Q: How does a binder grip a surface that mixes greasy helical side chains, a strand offering backbone hydrogen bonds, and loops with polar and aromatic groups? That is the problem posed by this alpha/beta hydrolase from Lactobacillales.

The target: SPVLSITATKDKVLNQEAYQEAKQYLPERTEYVSINGGNHGGFGSYGEQKGDGEAEISNADQQTVIVNTLENWLKKLK

The starting minibinder: RRRALLALRLRRDGVTMAVRAFAEPISADLARRIARRLGVDVYVLDPEGRLVSLDDPRFEEVLASNRDAGAAADVPDPEEIRRVLERIP

The two are predicted to dock like this:
């Protein structure tokens, strides 16, 4: 099955080393998108979380990018 | 390993296509927005590996539990991901 992995460039909560190593275990067709200026909290509108990076975009903007990214990815699939 | 998975099911021409769960836990509000905007069914995994749909009363509880676990989450298990994607109706 096709896989899309979405992350954020300012996310300091996600274990980046484990995430990068996980890529070798996902299907070859996997698409990876990192949202410029988003952080961990922007995936859920959690407010600021301890240890997270400072977002450069609002939570609302990050969520809009998330939905648009999914929509674009779905258009590529048949 | 137990990982939070958000599996999206497309409703396109009666064909279901599995979509990757986010590496990051998402809010229930975002999941509802995805389902409404894109016309897809949204599921998360509970701790037993069962798919819990957006319409299930347990949906938000499962997301909250996965978010707490996901803060410590490492690498998704590829075999568990594959089994989940194959089980989506």
């Amino acid at each position: 099955s096709p896989v899309l992995s979405i992350t954020a460039t300012k996310d300091k909560v996600l274990n980046q080393e484990a995430y990068q190593e996980a890529k070798q275990y996902l299907p070859e067709r996997t698409e990876y998108v990192s949202i410029n200026g988003g952080n961990h909290g922007g995936f859920g509108s959690y407010g600021e979380q301890k240890g997270d990076g400072e977002a450069e975009i609002s939570n609302a903007d990050q969520q809009t990018v998330i939905v648009n990214t999914l929509e674009n990815w779905l258009k590529k699939l048949k | 390993r137990r990982r939070a998975l958000l599996a999206l099911r497309l409703r396109r021409d009666g064909v279901t296509m599995a979509v990757r769960a986010f590496a990051e836990p998402i809010s229930a509000d975002l999941a509802r927005r995805i389902a409404r905007r894109l016309g897809v069914d949204v599921y998360v995994l509970d701790p037993e590996g069962r798919l819990v749909s957006l319409d299930d009363p347990r949906f938000e509880e499962v997301l909250a539990s996965n978010r707490d676990a996901g803060a410590a989450a490492d690498v998704p298990d590829p075999e568990e991901i594959r089994r989940v994607l194959e089980r989506i109706p």

A: It needs to bury nonpolar surface without stranding polar groups. All structures and outcomes here are computed, with no experiment behind them. Each mutant of the binder is compared with the parent sequence, the best design so far.

Q: What does E24D do?

A: Binder loop residue E24 touches target L14 and F43 and hydrogen-bonds to H40, near the negative D11. Predicted affinity is about unchanged. Aspartate keeps the H40 bond and F43 contact, and presumably the repulsion too.

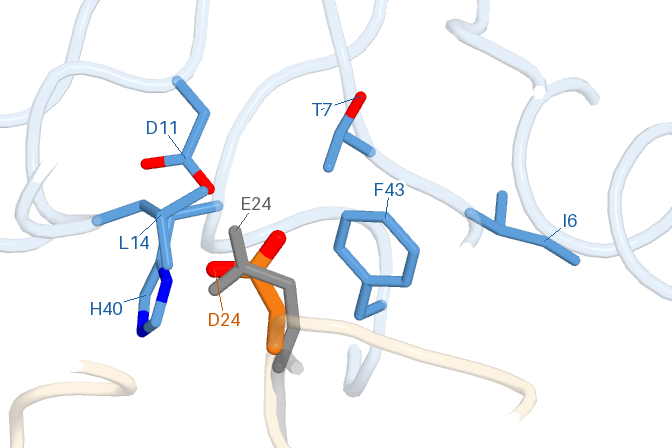
E24D near target D11, H40 and F43, with the old side chain gray, the new one orange and target residues blue. The close-ups each come from a single predicted structure, whose polar contacts are dashed; the discussion ignores those that don't recur across predictions.

Q: What about L8N, I26V and R37L together?

A: Strand residue L8 touches target L70, loop residue I26 touches target F43, and helical R37 meets target V67, N68 and E71. This is a poorer predicted binder, with no reliable pose. Losing nonpolar surface, or R37's hydrogen bond and salt bridge, could be responsible.

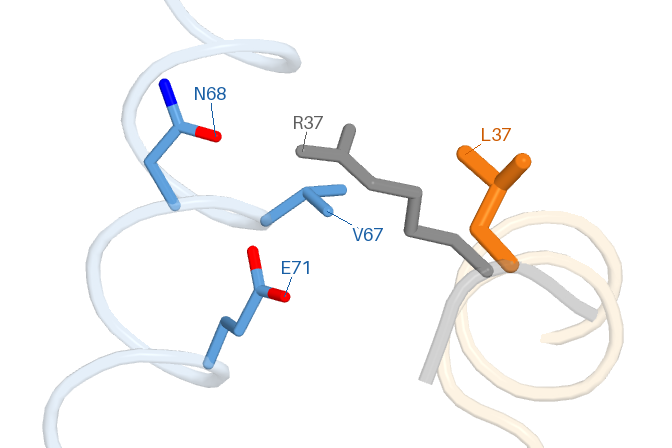
R37L beside target V67, N68 and E71.

Q: And A18R with R67N?

A: Strand residue A18 grazes target S1, P2 and W73, while helical R67 rests on target Y46. The modelled interaction holds steady. R18 remains peripheral and N67 has no lasting contact, suggesting that R67 contributes little.

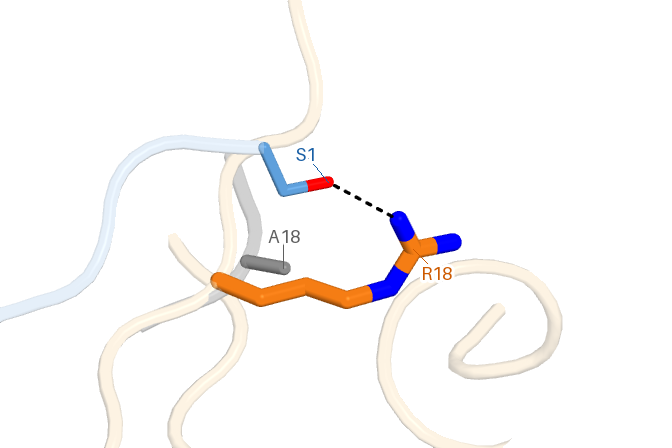
A18R near target S1.

Q: How do R20A, A23P and E24Q fare?

A: Strand residue R20 touches target V3, loop residue A23 touches target Y19, and E24 lies near target D11. The combination is expected to enhance affinity and becomes the parent sequence.

P23 meets target L14 and F43, and Q24 hydrogen-bonds to target Q49 and the H40 backbone. A20 makes little contact, but neighboring V19 gains backbone bonds to target P2 and L4, while binder S27 loses one to target F43. Charge relief, a stiffer loop and better strand pairing may all contribute, though no mutation can be credited alone.

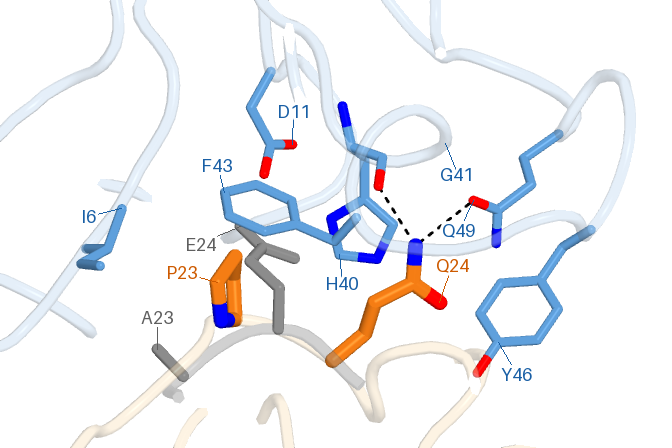
E24Q and A23P with target D11, H40, F43, Y46 and Q49.

Q: What happens with P47A?

A: This binder loop proline has no stable target contact. The modelled interaction gets stronger, and A47 is carried forward. It makes no stable contact either, so any effect is probably indirect. Elsewhere, binder A20 gains target L70, P23 trades target F43 for Y19, and Q24 switches its backbone partner from target H40 to I6.

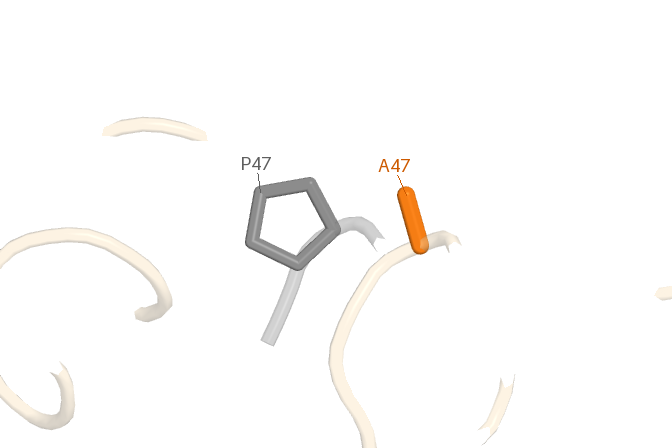
P47A, with no target residue close enough to draw.

Q: And G70D with A71L?

A: Both lie in the binder's second helix, where G70 has no steady partner and A71 brushes target V13. The mutant is a better predicted binder, and both mutations join the parent sequence. D70 hydrogen-bonds to target H40, while L71 only grazes target Q49. A carboxylate suits histidine, which may explain the gain, but it is not tested separately.

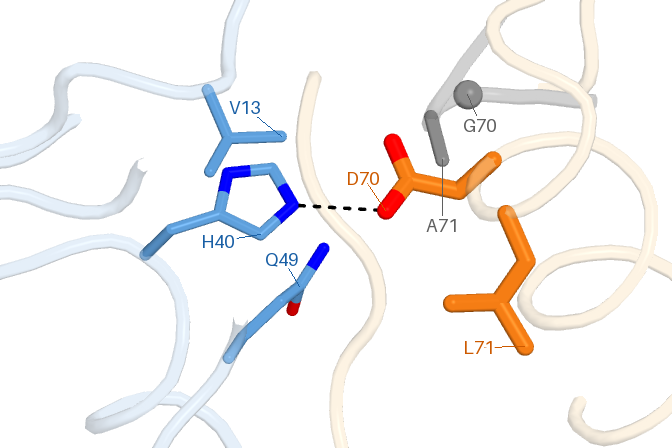
G70D and A71L with target V13, H40 and Q49.

Q: What does A21R do?

A: Binder A21 pairs its strand backbone with target L4 and I6 and touches S5. The modelled interaction gets much weaker. Arginine keeps those contacts and reaches target L26, but binder V19, A20 and P23 lose their packing against target V3, L70 and Y19, respectively. Fitting in the larger side chain may be costly in this particular sequence.

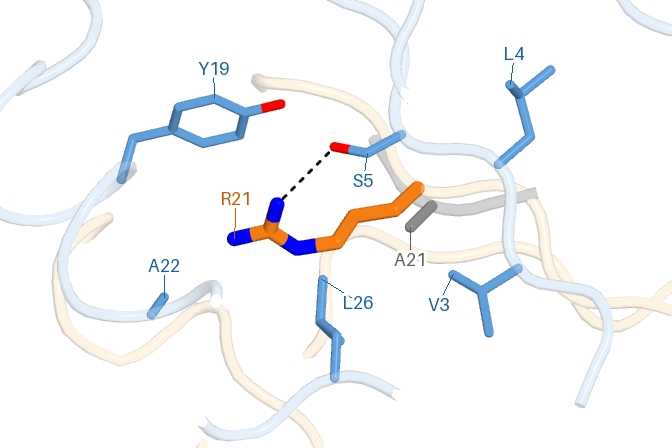
A21R among target V3, L4, S5, Y19 and L26.

Q: How about V15L?

A: V15, on the same binder strand, has no lasting target contact. The mutation is expected to reduce affinity. Leucine finds no partner either, and binder M17, V19 and A20 lose packing. The strand may shift, but the cause is unclear.

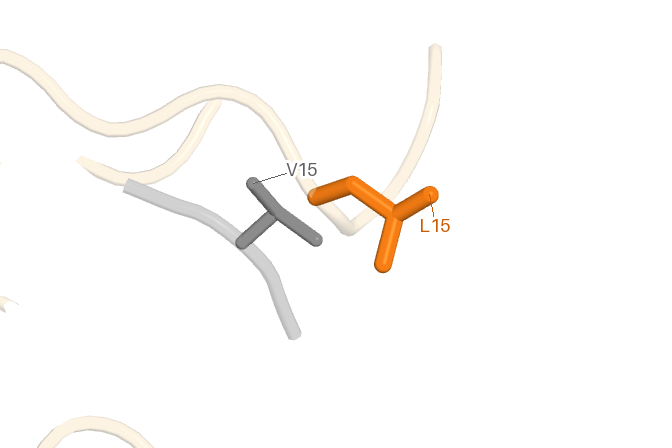
V15L, with no target residue within drawing range.

Q: Suppose A21R comes with I26L and A31V?

A: A21 pairs with the target strand, I26 touches target F43 and bonds through its backbone to Y46, and helical A31 has no steady partner. By the model, this mutant is far less likely to bind. R21 adds a hydrogen bond to target S5, binder L26 keeps F43 but loses the Y46 bond, and V31 stays unengaged. The drop resembles that of A21R alone, though the blame cannot be divided.

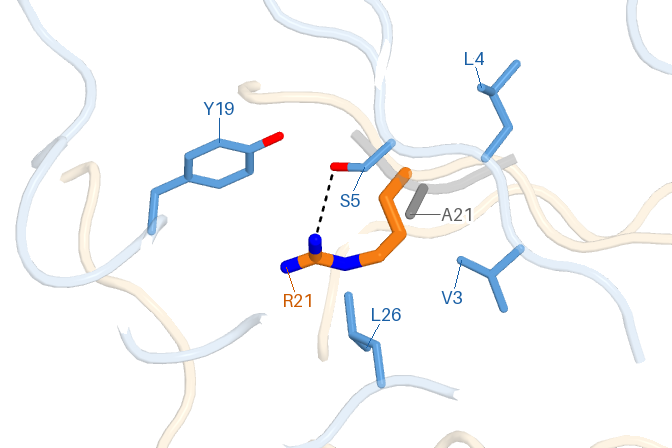
A21R with target V3, S5 and L26.

Q: What about E80D?

A: E80, in the binder's third helix, makes no persistent target contact. Predicted affinity stays about level. Aspartate keeps the charge and also lacks a partner, which probably explains the tolerance.

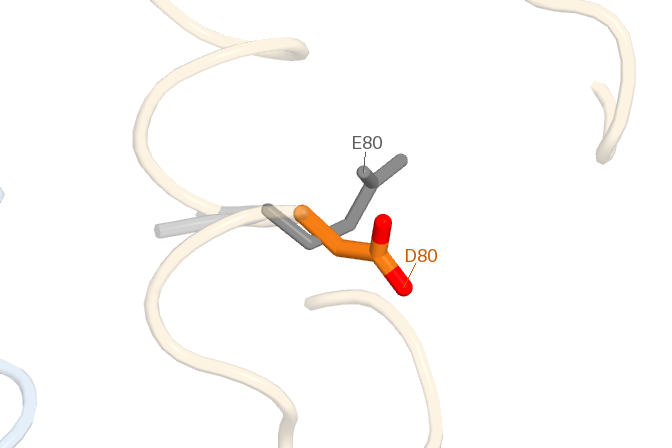
E80D, with no target residue near enough to show.

Q: And I34E with R37F?

A: On the binder's first helix, I34 rests against target L70, while R37 touches target V67, hydrogen-bonds to N68 and forms a salt bridge with E71. This is a much poorer predicted binder. No dependable pose emerges, but putting a charge against leucine while removing a salt bridge is plausibly expensive.

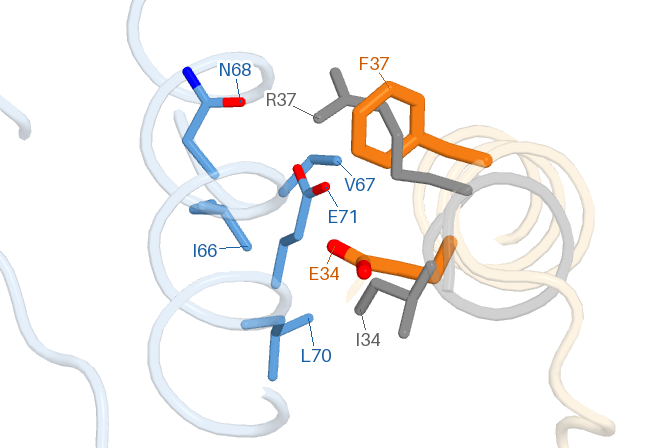
R37F and I34E with target V67, N68, L70 and E71.

Q: What if V15L, A21R and L63V are combined?

A: Only A21 steadily engages the target, along its strand; L63 sits in the binder's second helix. The modelled interaction is about as strong as before, so the parent sequence stays. R21 keeps the backbone pairing, bonds to target S5 and now touches target Y19 rather than L26. Since V15L and A21R each reduce predicted affinity alone, their effects evidently depend on context. The contacts do not establish why.

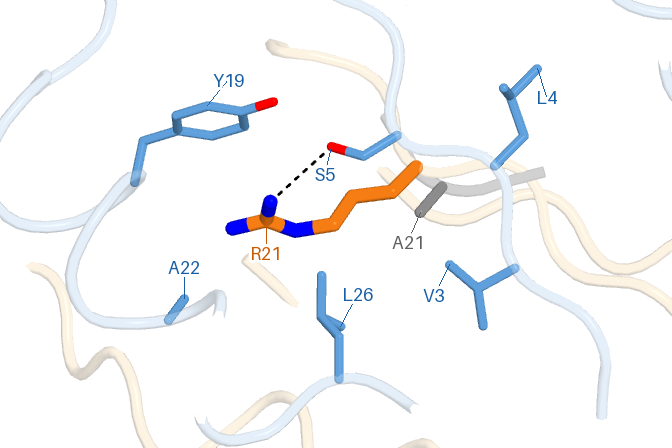
A21R near target S5, Y19 and L26.

Q: What does Q24N do?

A: Binder Q24 hydrogen-bonds to the backbone of target I6 and lies against H40 and F43. Shortening it is expected to reduce affinity. Asparagine keeps the packing but bonds to target D11 instead, suggesting that glutamine's extra reach is useful here.

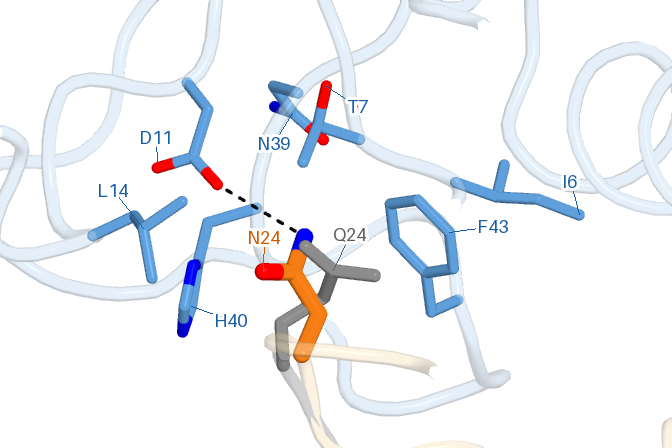
Q24N with target I6, D11, H40 and F43.

Q: And Q24R with R33Y?

A: Q24 has those same partners, and helical R33 touches target Q63 and hydrogen-bonds to T64. By the model, binding is about equally likely, and neither mutation is kept. R24 lies against target H40, F43 and Y46 and bonds to Q49, while Y33 meets target V67. These contacts may offset the lost ones.

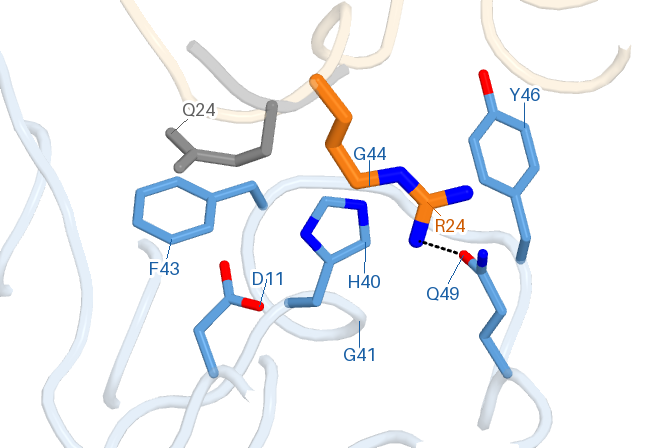
Q24R with target H40, F43, Y46 and Q49.

Q: How do A18V, I26Y and L30Y fare?

A: Binder A18 touches target W73, I26 meets target F43 and Y46, and helical L30 sits against target Q63 and I66. The modelled interaction gets far weaker, leaving no trustworthy pose. All three side chains grow, so crowding is a reasonable guess.

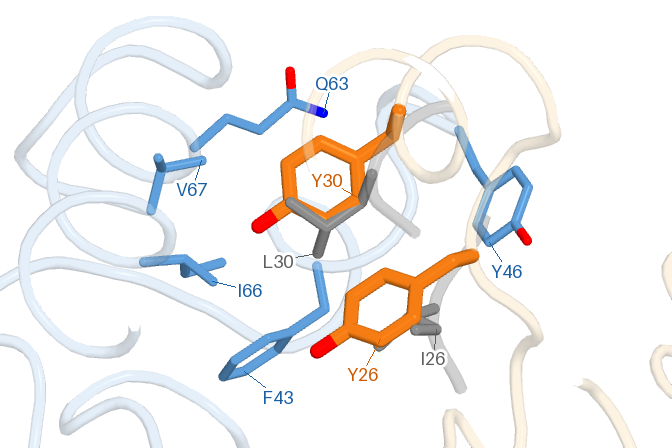
L30Y and I26Y with target F43, Y46, Q63 and I66.

Q: What about I26L alone?

A: Binder I26 leans on target F43, with its backbone bonded to target Y46. The mutant is a poorer predicted binder. Leucine preserves both contacts, but binder M17, V19 and A20 lose packing. Branching may affect how the binder seats, although the same losses occur in mutants with unchanged predicted affinity.

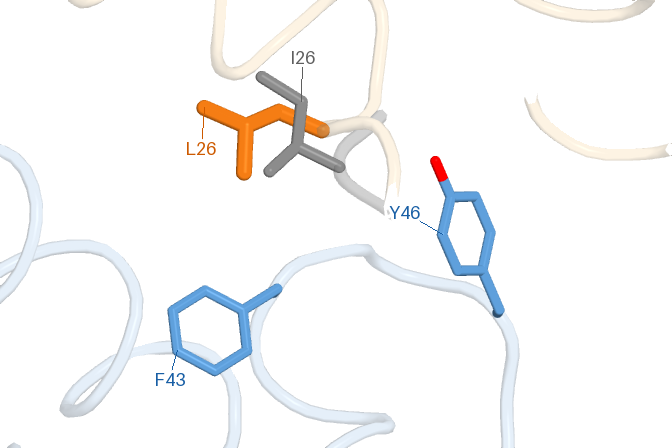
I26L beside target F43 and Y46.

Q: Which design comes out best?

A: The one carrying R20A, A23P, E24Q, P47A, G70D and A71L, a far better predicted binder than the start, with a confidently modelled interface.

Its sequence: RRRALLALRLRRDGVTMAVAAFPQPISADLARRIARRLGVDVYVLDAEGRLVSLDDPRFEEVLASNRDADLAADVPDPEEIRRVLERIP

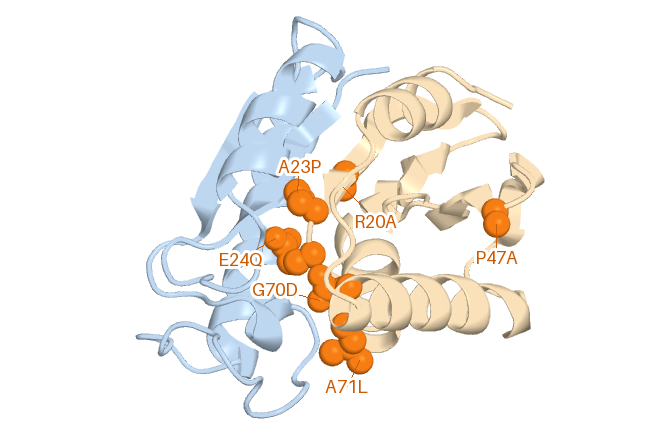
The final complex, with the target pale blue, the binder pale orange and side chains that differ from the start as orange spheres.

Q: So what does this target want from a binder?

A: The predictions favor a strand whose residues 19 and 21 pair with the backbone of target P2, L4 and I6, with alanine the safer choice at 21. Next to it, binder F22 covers target I6, F43 and I66, and P23 meets target T7, L14 and Y19. Around target H40, F43 and Y46, they favor glutamine at binder position 24, isoleucine at 26 and possibly a hydrogen-bonding aspartate at 70. Alanine is preferred to proline at 47, despite having no steady contact.

Along the target helix, the favored design places aliphatic L30, I34 and L38 against target I66, L70 and L74, with binder R37 pairing with target E71. The predictions argue against Q24N, I26L, and V15L or A21R alone. Less certainly, because those mutations come in groups, they also disfavor making nonpolar contacts polar, replacing R37 with a hydrophobic residue, or putting tyrosines at 26 and 30.